# Reading a binding site edit by edit: a minibinder against an integrase SAM-like domain

K103 is the residue to notice first on this target. It is a lysine on a helix, with I100 and I102 close by to offer greasy surface and Q104 to offer hydrogen bonds. Around it lie a basic loop (R23, K25, K26), a polar helix (G34, T35, N38) and a corner formed by H94, D95 and N96. The target is a phage integrase SAM-like domain-containing protein from Flavobacteriaceae.

Target sequence: MKVKLAIIPLFEQFIKESKNGKRLKKNGEQISEGTIKNYTYVLNNLRLFTNSTGIELRICDASRLNKRERLSEKNYWKKFYKKFTLFLYKKGCHDNYVGITIKQIRTFLNWLKI

The binder is a 70-residue minibinder. Its first helix faces Y81, Y89, D95 and I102, while an acidic loop and the start of its second helix face K25, T35 and K103.

Starting binder sequence: MSELTRQLIELQLSNPDDGDDEDYYREMAEILGITVEEAADRYGGSGLRVSDEQQREYIAAMRELKARRR

This is the structural model for those sequences.
Amino acid sequence: MKVKLAIIPLFEQFIKESKNGKRLKKNGEQISEGTIKNYTYVLNNLRLFTNSTGIELRICDASRLNKRERLSEKNYWKKFYKKFTLFLYKKGCHDNYVGITIKQIRTFLNWLKI
Amino acid sequence: MSELTRQLIELQLSNPDDGDDEDYYREMAEILGITVEEAADRYGGSGLRVSDEQQREYIAAMRELKARRR
């Protein structure tokens, strides 16, 4: 059975755990307030994207996927990144803002072990 | 989408850094030979454009950072 997880609530939890110290830096220190603020901007952009496109953002739990399903999830994420970066450029964002936004989504997915 | 933009996105997606943005900009600033404030303002979430030369420098620095962390 494929389990699909909603990205928006998971990103909200990611921010919460970064604030409350459940998620820490590699050296054991708290995630900086500036970084958490930036995560909040990413969350807001994800919400705007889903509202604008009607696309429900979901992920499968990677630990439960066979090889074919893992390839399908890879292709899904490639399409998501392409559409989401295009959305950000259309709203007037420039390269480095788009780049840092994508970096922080990668950090979030690493936190989910995806 | 420009070639520089494509390279930037690819490097950001492949970046192994699970850490903090402040630590990231500190390391990038060291590689670039600029201040942490300059790195964050110029290449962070400010929304400002940089020149193609600056973007190539940034991309080269990202490749260096990725190589150091392997």

Nothing here was tested at the bench: the structures and every effect on binding are a model's predictions. Each variant is compared with the incumbent, the best design so far. A variant predicted to be better becomes the incumbent; otherwise its edits are dropped.

## 1. D17Q with D21Y

Does pairing D17Q, in a binder loop, with D21Y, at the start of helix 2, confer improved recognition of the target?

Result: No, recognition is predicted to worsen, by a large margin. In the incumbent, D17 and D21 both form salt bridges with target K103, and D21 also bonds to N38 and Q104 and packs against T35. The model cannot place either replacement with confidence. A likely reason is that both edits remove negative charge facing a lysine, though the pair cannot be separated.

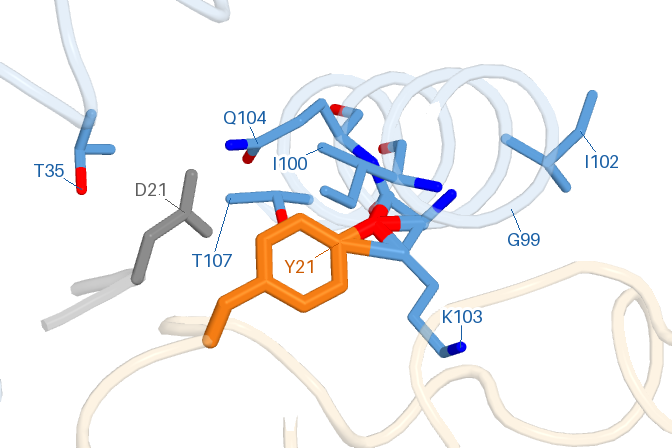
Close-up of D21Y, with the old side chain gray, the new one orange and target residues, including T35, K103 and Q104, blue. Only one of the repeated predictions is pictured each time, with dashes for its possible hydrogen bonds; only those that persist from model to model count as bonds in the text.

## 2. T5R

Would the T5R variant, edited on helix 1, outcompete the incumbent for the target?

Result: Yes, plausibly it would, with a large predicted gain, and T5R is carried forward. T5 packs against target Y89 and hydrogen-bonds to D95. R5 keeps hold of both residues, adding a hydrogen bond to Y89 and a salt bridge with D95. The probable reason is charge: arginine is positive and D95 is negative.

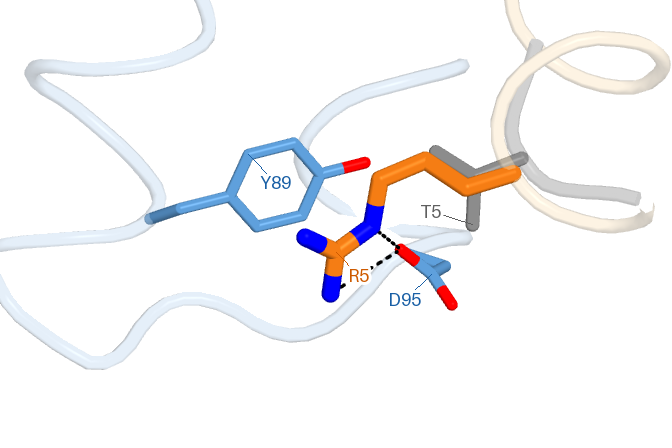
Close-up of T5R with target residues Y89 and D95.

## 3. D18S with D21Y

Should we expect D18S, in the loop, and D21Y, on helix 2, to leave binding to the target intact, or change it?

Result: Change it, for the worse, and the predicted loss is large. D18 only grazes target R23 and K26, whereas D21 holds T35, N38, Q104 and K103. Neither new side chain gets a reliable position in the model. Losing two negative charges beside a basic surface may well be the cause, but this pair does not show how much each edit contributes.

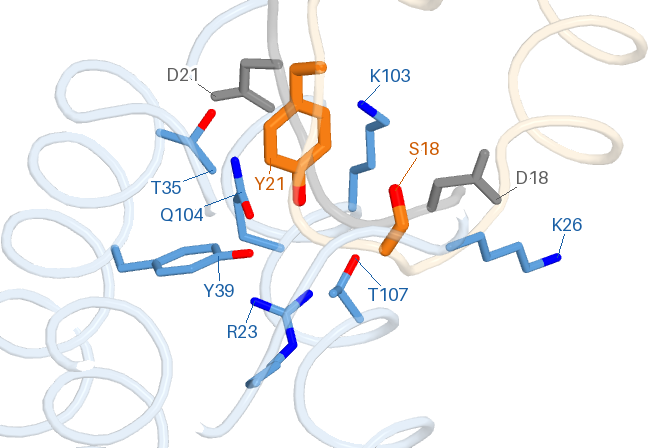
Close-up of D21Y and D18S, laid onto the earlier design's pose, with target residues including R23, K26, T35 and K103.

## 4. D23E with Y25L

Do D23E and Y25L, both on helix 2, help or hurt?

Result: They hurt, by a plain predicted margin. D23 forms a salt bridge with target K25; E23 keeps the charge but only brushes that lysine. Y25 lightly touches I100, and L25 has no lasting contact. R42 gains a backbone hydrogen bond to N96, which evidently does not compensate. The longer glutamate perhaps fits K25 less well, but the loss cannot be assigned to one edit.

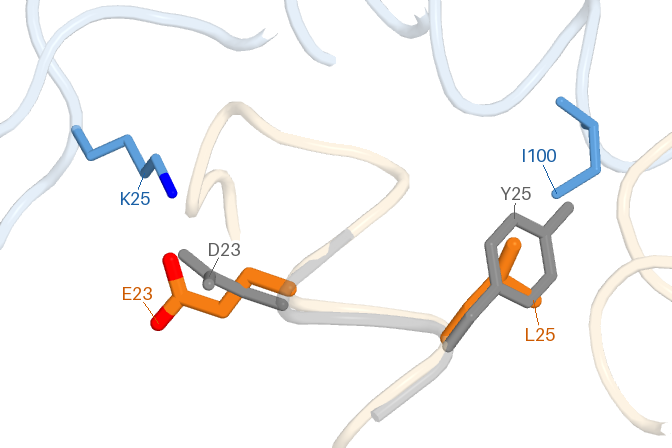
Close-up of D23E and Y25L with target residues K25 and I100.

## 5. R5L with D20R

Is binding to the target preserved, improved or reduced following R5L, on helix 1, and D20R, in the acidic loop?

Result: Reduced, and severely, according to the model. R5 pairs with target D95 and bonds to Y89. D20 packs on K25 and hydrogen-bonds to S32 and T35. Neither replacement is positioned with confidence. Charge offers a simple explanation: leucine cannot pair with D95, and an arginine at position 20 would sit near a lysine.

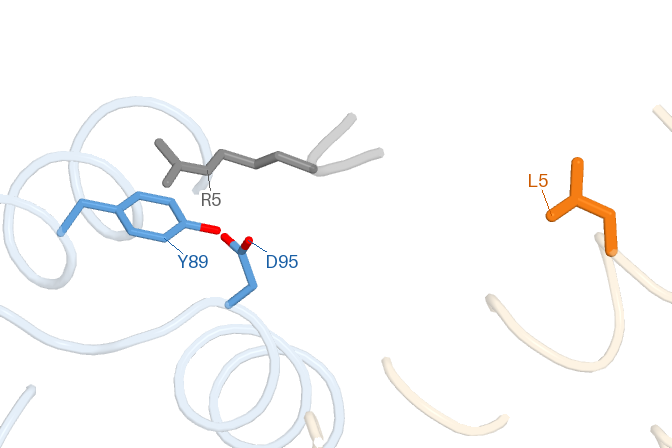
Close-up of R5L, laid onto the earlier design's pose, with target residues Y89 and D95.

## 6. D23E with Y43P

Does combining D23E, on helix 2, with Y43P, on helix 3, confer improved recognition of the target?

Result: No, recognition is predicted to worsen greatly. D23 bridges to target K25, while Y43 makes only slight contact with N96 and I100. The model is unsure where either new residue goes. Proline tends to disturb helices, so Y43P may cost more than the small contact it replaces, but D23E changed too and could share the blame.

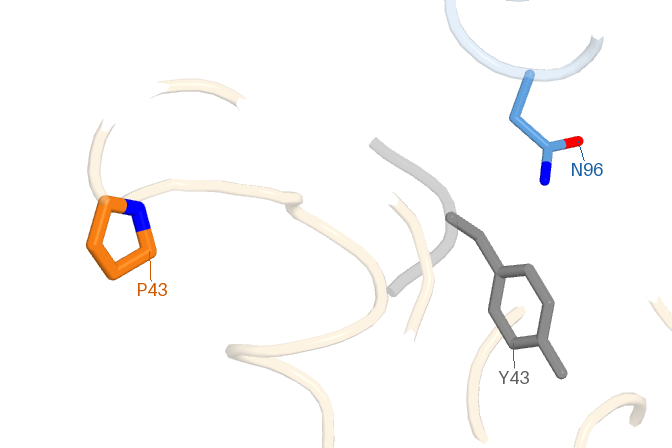
Close-up of Y43P, laid onto the earlier design's pose, with target residue N96.

## 7. M1R with V50L

Would a variant with M1R, at the start of the chain, and V50L, in the loop before helix 4, outcompete the incumbent for the target?

Result: No, plausibly it would lose, by a wide predicted margin. M1 has no steady contact, and R1 gains a salt bridge with target D95. V50 touches N96 lightly; L50 does not hold on to it. Nearby, Q55 loses its hydrogen bond to N96, while R42 gains one through its backbone. Leucine's extra size may disturb this corner, though the pair leaves that open.

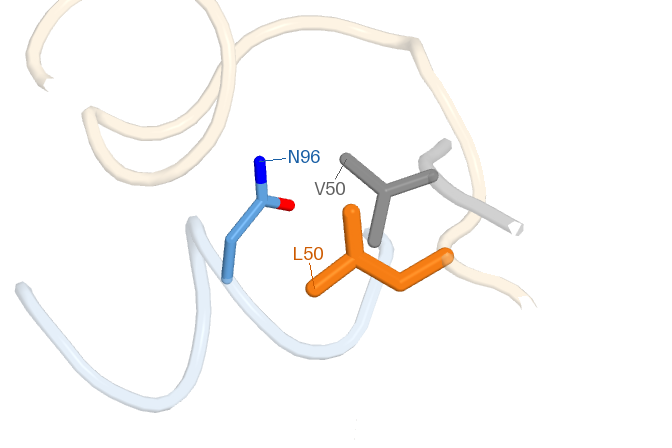
Close-up of V50L with target residue N96.

## 8. Q12M with D21T

Should we expect Q12M, on helix 1, and D21T, on helix 2, to leave binding to the target intact, or change it?

Result: Change it, for the better, by a plain predicted margin; both edits are carried forward. M12 keeps Q12's packing on target G99 and K103 and adds I102. T21 gives up the salt bridge with K103 and the bond to N38, but keeps its backbone bond to T35 and a bond to Q104. E22 gains bonds to S32 and T35, and Y24 now packs on I100. Greasy methionine probably suits I102, but the gain belongs to the pair.

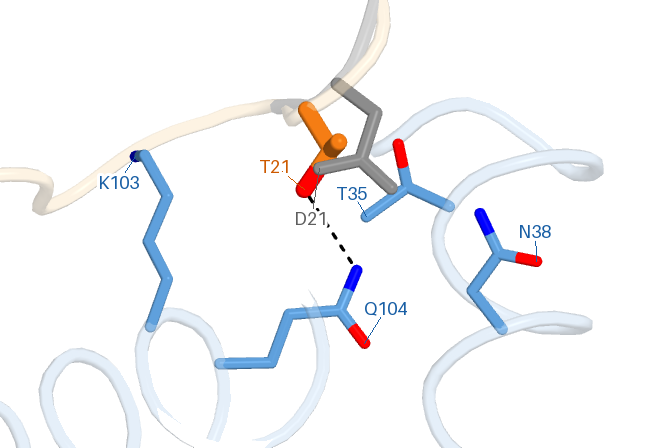
Close-up of D21T with target residues T35, N38, K103 and Q104.

## 9. D20S with T21D

Do D20S, in the loop, and T21D, next to it on helix 2, help or hurt?

Result: They hurt, and the predicted damage is large. S20 still packs on target K25 but loses D20's hydrogen bonds to S32 and T35. D21 regains packing on T35 and a bond to N38. Meanwhile E22 loses its contacts with S32 and T35, and Y24 leaves I100. Serine's missing negative charge beside K25 is a reasonable suspect, but the two edits are not separated.

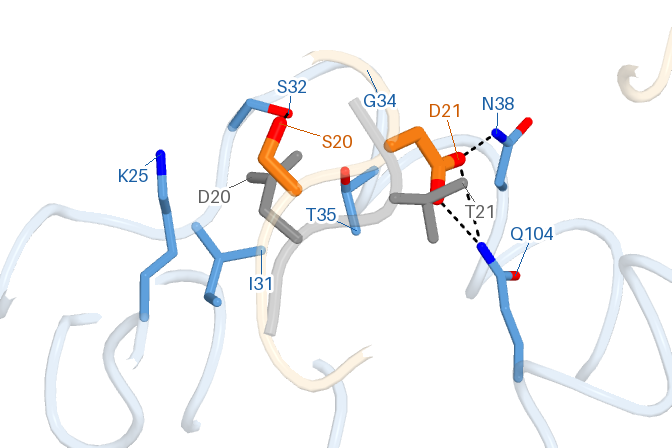
Close-up of D20S and T21D with target residues including K25, S32, T35 and N38.

## 10. M1N with L48E

Is binding to the target preserved, improved or reduced following M1N, at the chain start, and L48E, in the loop before helix 4?

Result: Improved, by a plain predicted margin, and both edits are carried forward. Neither makes a strong contact: N1 has none that lasts, and E48 merely grazes target H94, as L48 did. Elsewhere, D18 gains packing on K25 and a bond to the backbone of K26, while D17 loses some contact with K103 and T107. Polar residues may simply suit this sparsely contacted edge better; the contacts do not settle it.

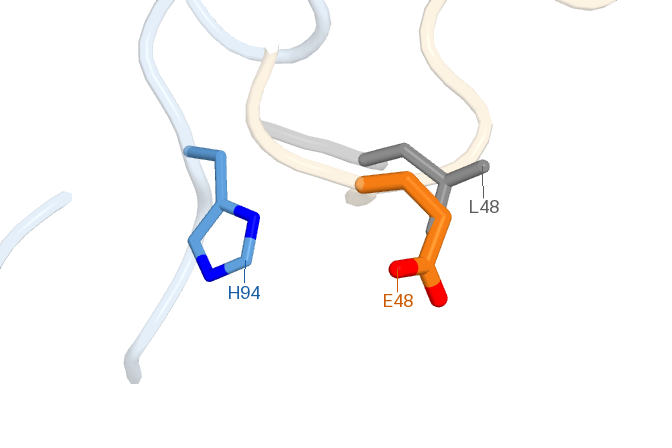
Close-up of L48E with target residue H94.

## 11. T21D with Q55L

Does pairing T21D, on helix 2, with Q55L, on helix 4, confer improved recognition of the target?

Result: No, recognition is predicted to worsen by a large margin. D21 gains a salt bridge with target K103 and bonds to N38 and Q104. L55, however, swaps Q55's hydrogen bond to N96 for packing on D95, and R5 loses its bond to Y89 and its packing on D95. Greasy leucine is a poor match for a charged aspartate, which may outweigh the gains at position 21.

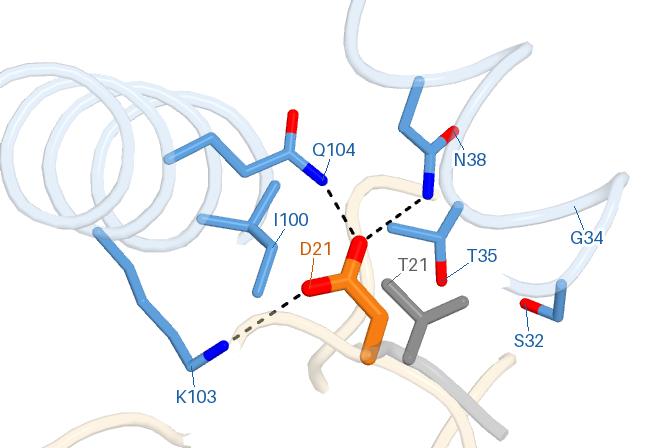
Close-up of T21D with target residues including T35, N38, K103 and Q104.

## 12. Q55L

Would the Q55L variant, with this helix 4 edit alone, outcompete the incumbent for the target?

Result: No, plausibly it would lose, again by a large predicted margin. The same exchange appears: the bond to target N96 goes, L55 packs on D95, and R5 loses contact with Y89 and D95. I9 and L13 gain packing on T85 and R106, to no evident benefit. Leucine's inability to hydrogen-bond with N96 is the likeliest reason. This edit is enough to cause a large loss, so the previous variant says little about T21D.

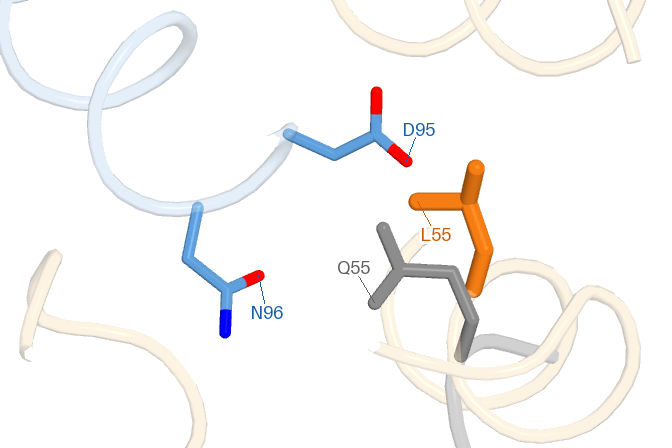
Close-up of Q55L with target residues D95 and N96.

## 13. G45R

Should we expect G45R, in the loop after helix 3, to leave binding to the target intact, or change it?

Result: Leave it intact, as far as the model can tell; the incumbent stays. G45 skims target N96 and Y97, while R45 packs on N38. T21 gains a bond to Q104, but I9 and M12 both lose their packing on I102. The gains and losses seem to offset each other.

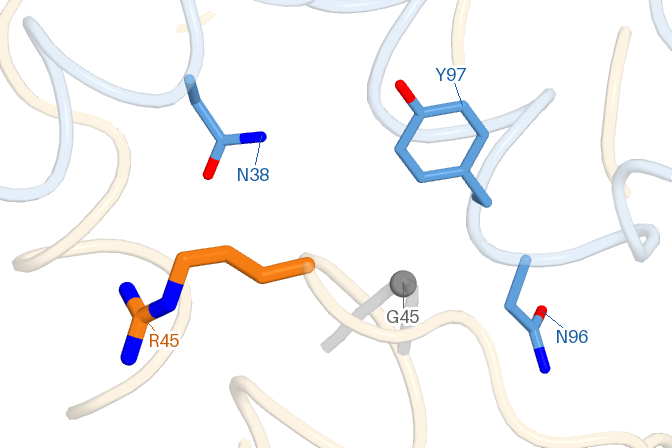
Close-up of G45R with target residues N38, N96 and Y97.

## 14. D20S with Q55L

Do D20S, in the acidic loop, and Q55L, on helix 4, help or hurt?

Result: They hurt, with a large predicted loss. S20 keeps D20's packing on target K25 but not its bonds to S32. L55 again trades N96 for D95, and R5 again loses contact with Y89 and D95. Since Q55L alone is predicted to do great harm, it could account for this result, leaving the share due to D20S unknown.

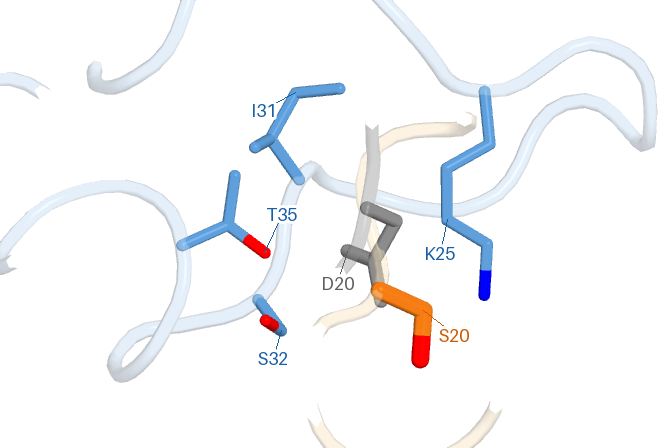
Close-up of D20S with target residues K25, I31, S32 and T35.

## 15. G45R with V50L

Is binding to the target preserved, improved or reduced following G45R and V50L, in the loops on either side of L48E?

Result: Reduced, by a large predicted margin. R45 only skims target Y97, while L50 now packs on N96. Y25 gains a bond to N38, but D17 loses its salt bridge with K103 and M12 its packing on I102. Because G45R alone looks neutral, suspicion falls on V50L, whose added bulk may shift the fit.

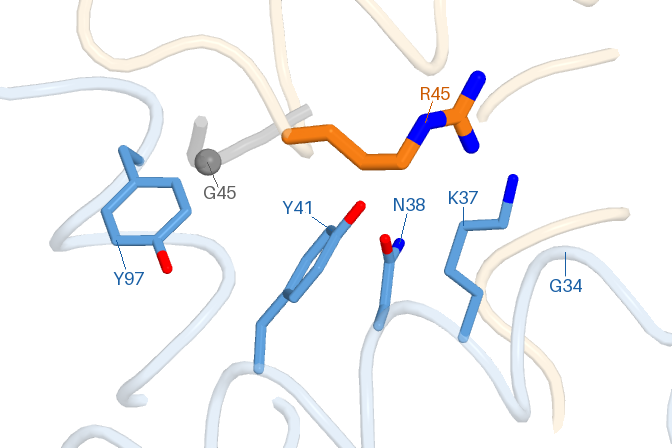
Close-up of G45R, with the old binder laid onto the new pose, and target residues including N38 and Y97.

## 16. D20S with G45R

Does combining D20S with G45R, both in loops, confer improved recognition of the target?

Result: No, recognition is predicted to worsen greatly. S20 merely grazes target K25 and T35, without D20's bonds to S32. T21 and E22 pick up contacts with T35, Q104 and S32, while Y58 loses its packing on N96. With G45R neutral by itself, D20S is the likelier culprit, probably because serine lacks the charge that suits K25.

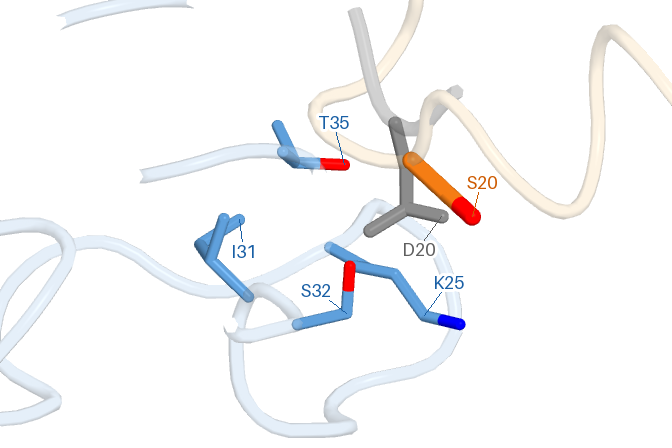
Close-up of D20S with target residues K25, I31, S32 and T35.

## 17. V50L

Would the V50L variant, with only this loop edit, outcompete the incumbent for the target?

Result: No, plausibly it would lose, and by a large predicted margin. V50's light touch on target N96 disappears. Q55 loses its hydrogen bond to N96, Y58 its packing there, and R5 its packing on D95; R42 gains only a backbone bond to N96. Leucine's greater size probably disturbs the neighbors more than it affects its own contact.

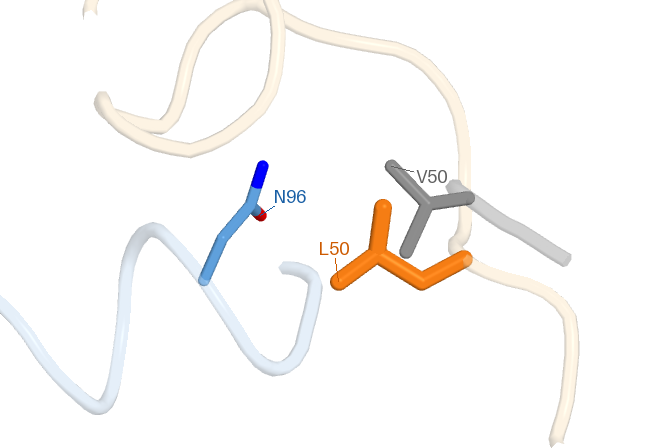
Close-up of V50L with target residue N96.

## 18. Y24I

Should we expect Y24I, on helix 2, to leave binding to the target intact, or change it?

Result: Change it, for the worse, with a large predicted loss. Y24 packs on both target I100 and K103; I24 keeps only K103. R5 also loses its bond to Y89 and its packing on D95, and M12 leaves I102. The likely reason is size: isoleucine lacks tyrosine's broad aromatic ring.

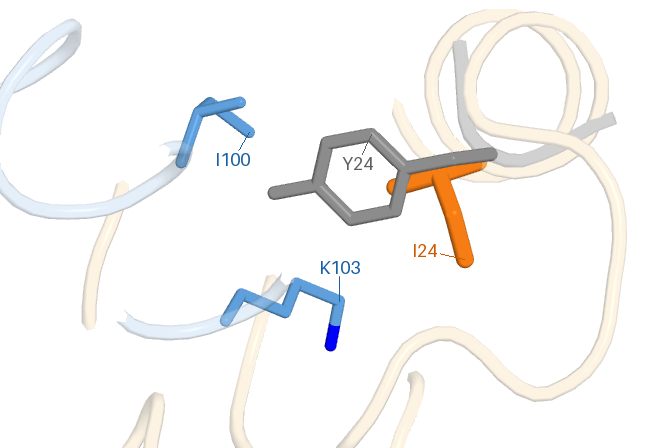
Close-up of Y24I with target residues I100 and K103.

## The best design and what the target wants

The overall best is the incumbent set by M1N with L48E. It carries M1N, T5R, Q12M, D21T and L48E, and is predicted to bind far better than the starting design.

Final binder sequence: NSELRRQLIELMLSNPDDGDTEDYYREMAEILGITVEEAADRYGGSGERVSDEQQREYIAAMRELKARRR

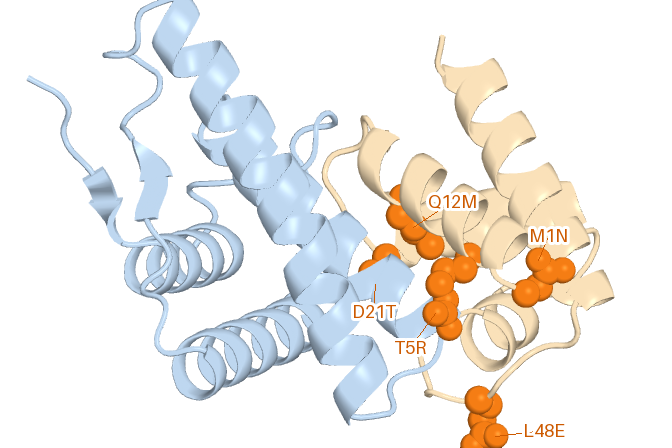
The whole final complex, target pale blue and binder pale orange, with the side chains that differ from the start as orange spheres.

At position 5, the predictions favor a positive side chain that can pair with target D95 and reach Y89. T5R is the clearest single gain, and the variant that removed the arginine, alongside D20R, fared badly.

Across the basic loop and K103, they favor acidic residues. D17 pairs with K103, D23 with K25, and D20 packs on K25 while bonding to S32. Every variant that changed D20 lost heavily, though always with a second edit. Even the conservative D23E appeared only in losing pairs.

Position 21 is subtler. Tyrosine appeared only in heavy losses and threonine arrived in a winning pair, yet aspartate makes more contacts. No variant isolates any of these, so counting contacts is a poor guide here.

Toward I100 and I102, the interface favors greasy or aromatic surface: M12, with I9 and L13, and above all Y24, which isoleucine could not replace. Near N96, it favors Q55, a polar side chain that can hydrogen-bond, and a compact V50; leucine at either position is predicted to be costly by itself. Position 45 tolerates arginine without gaining from it, and polar residues at 1 and 48 are favored as a pair, for reasons the contacts leave unclear.

What to avoid, then, is leucine near N96, loss of acidic groups facing the lysines, and trading Y24's ring for a smaller side chain.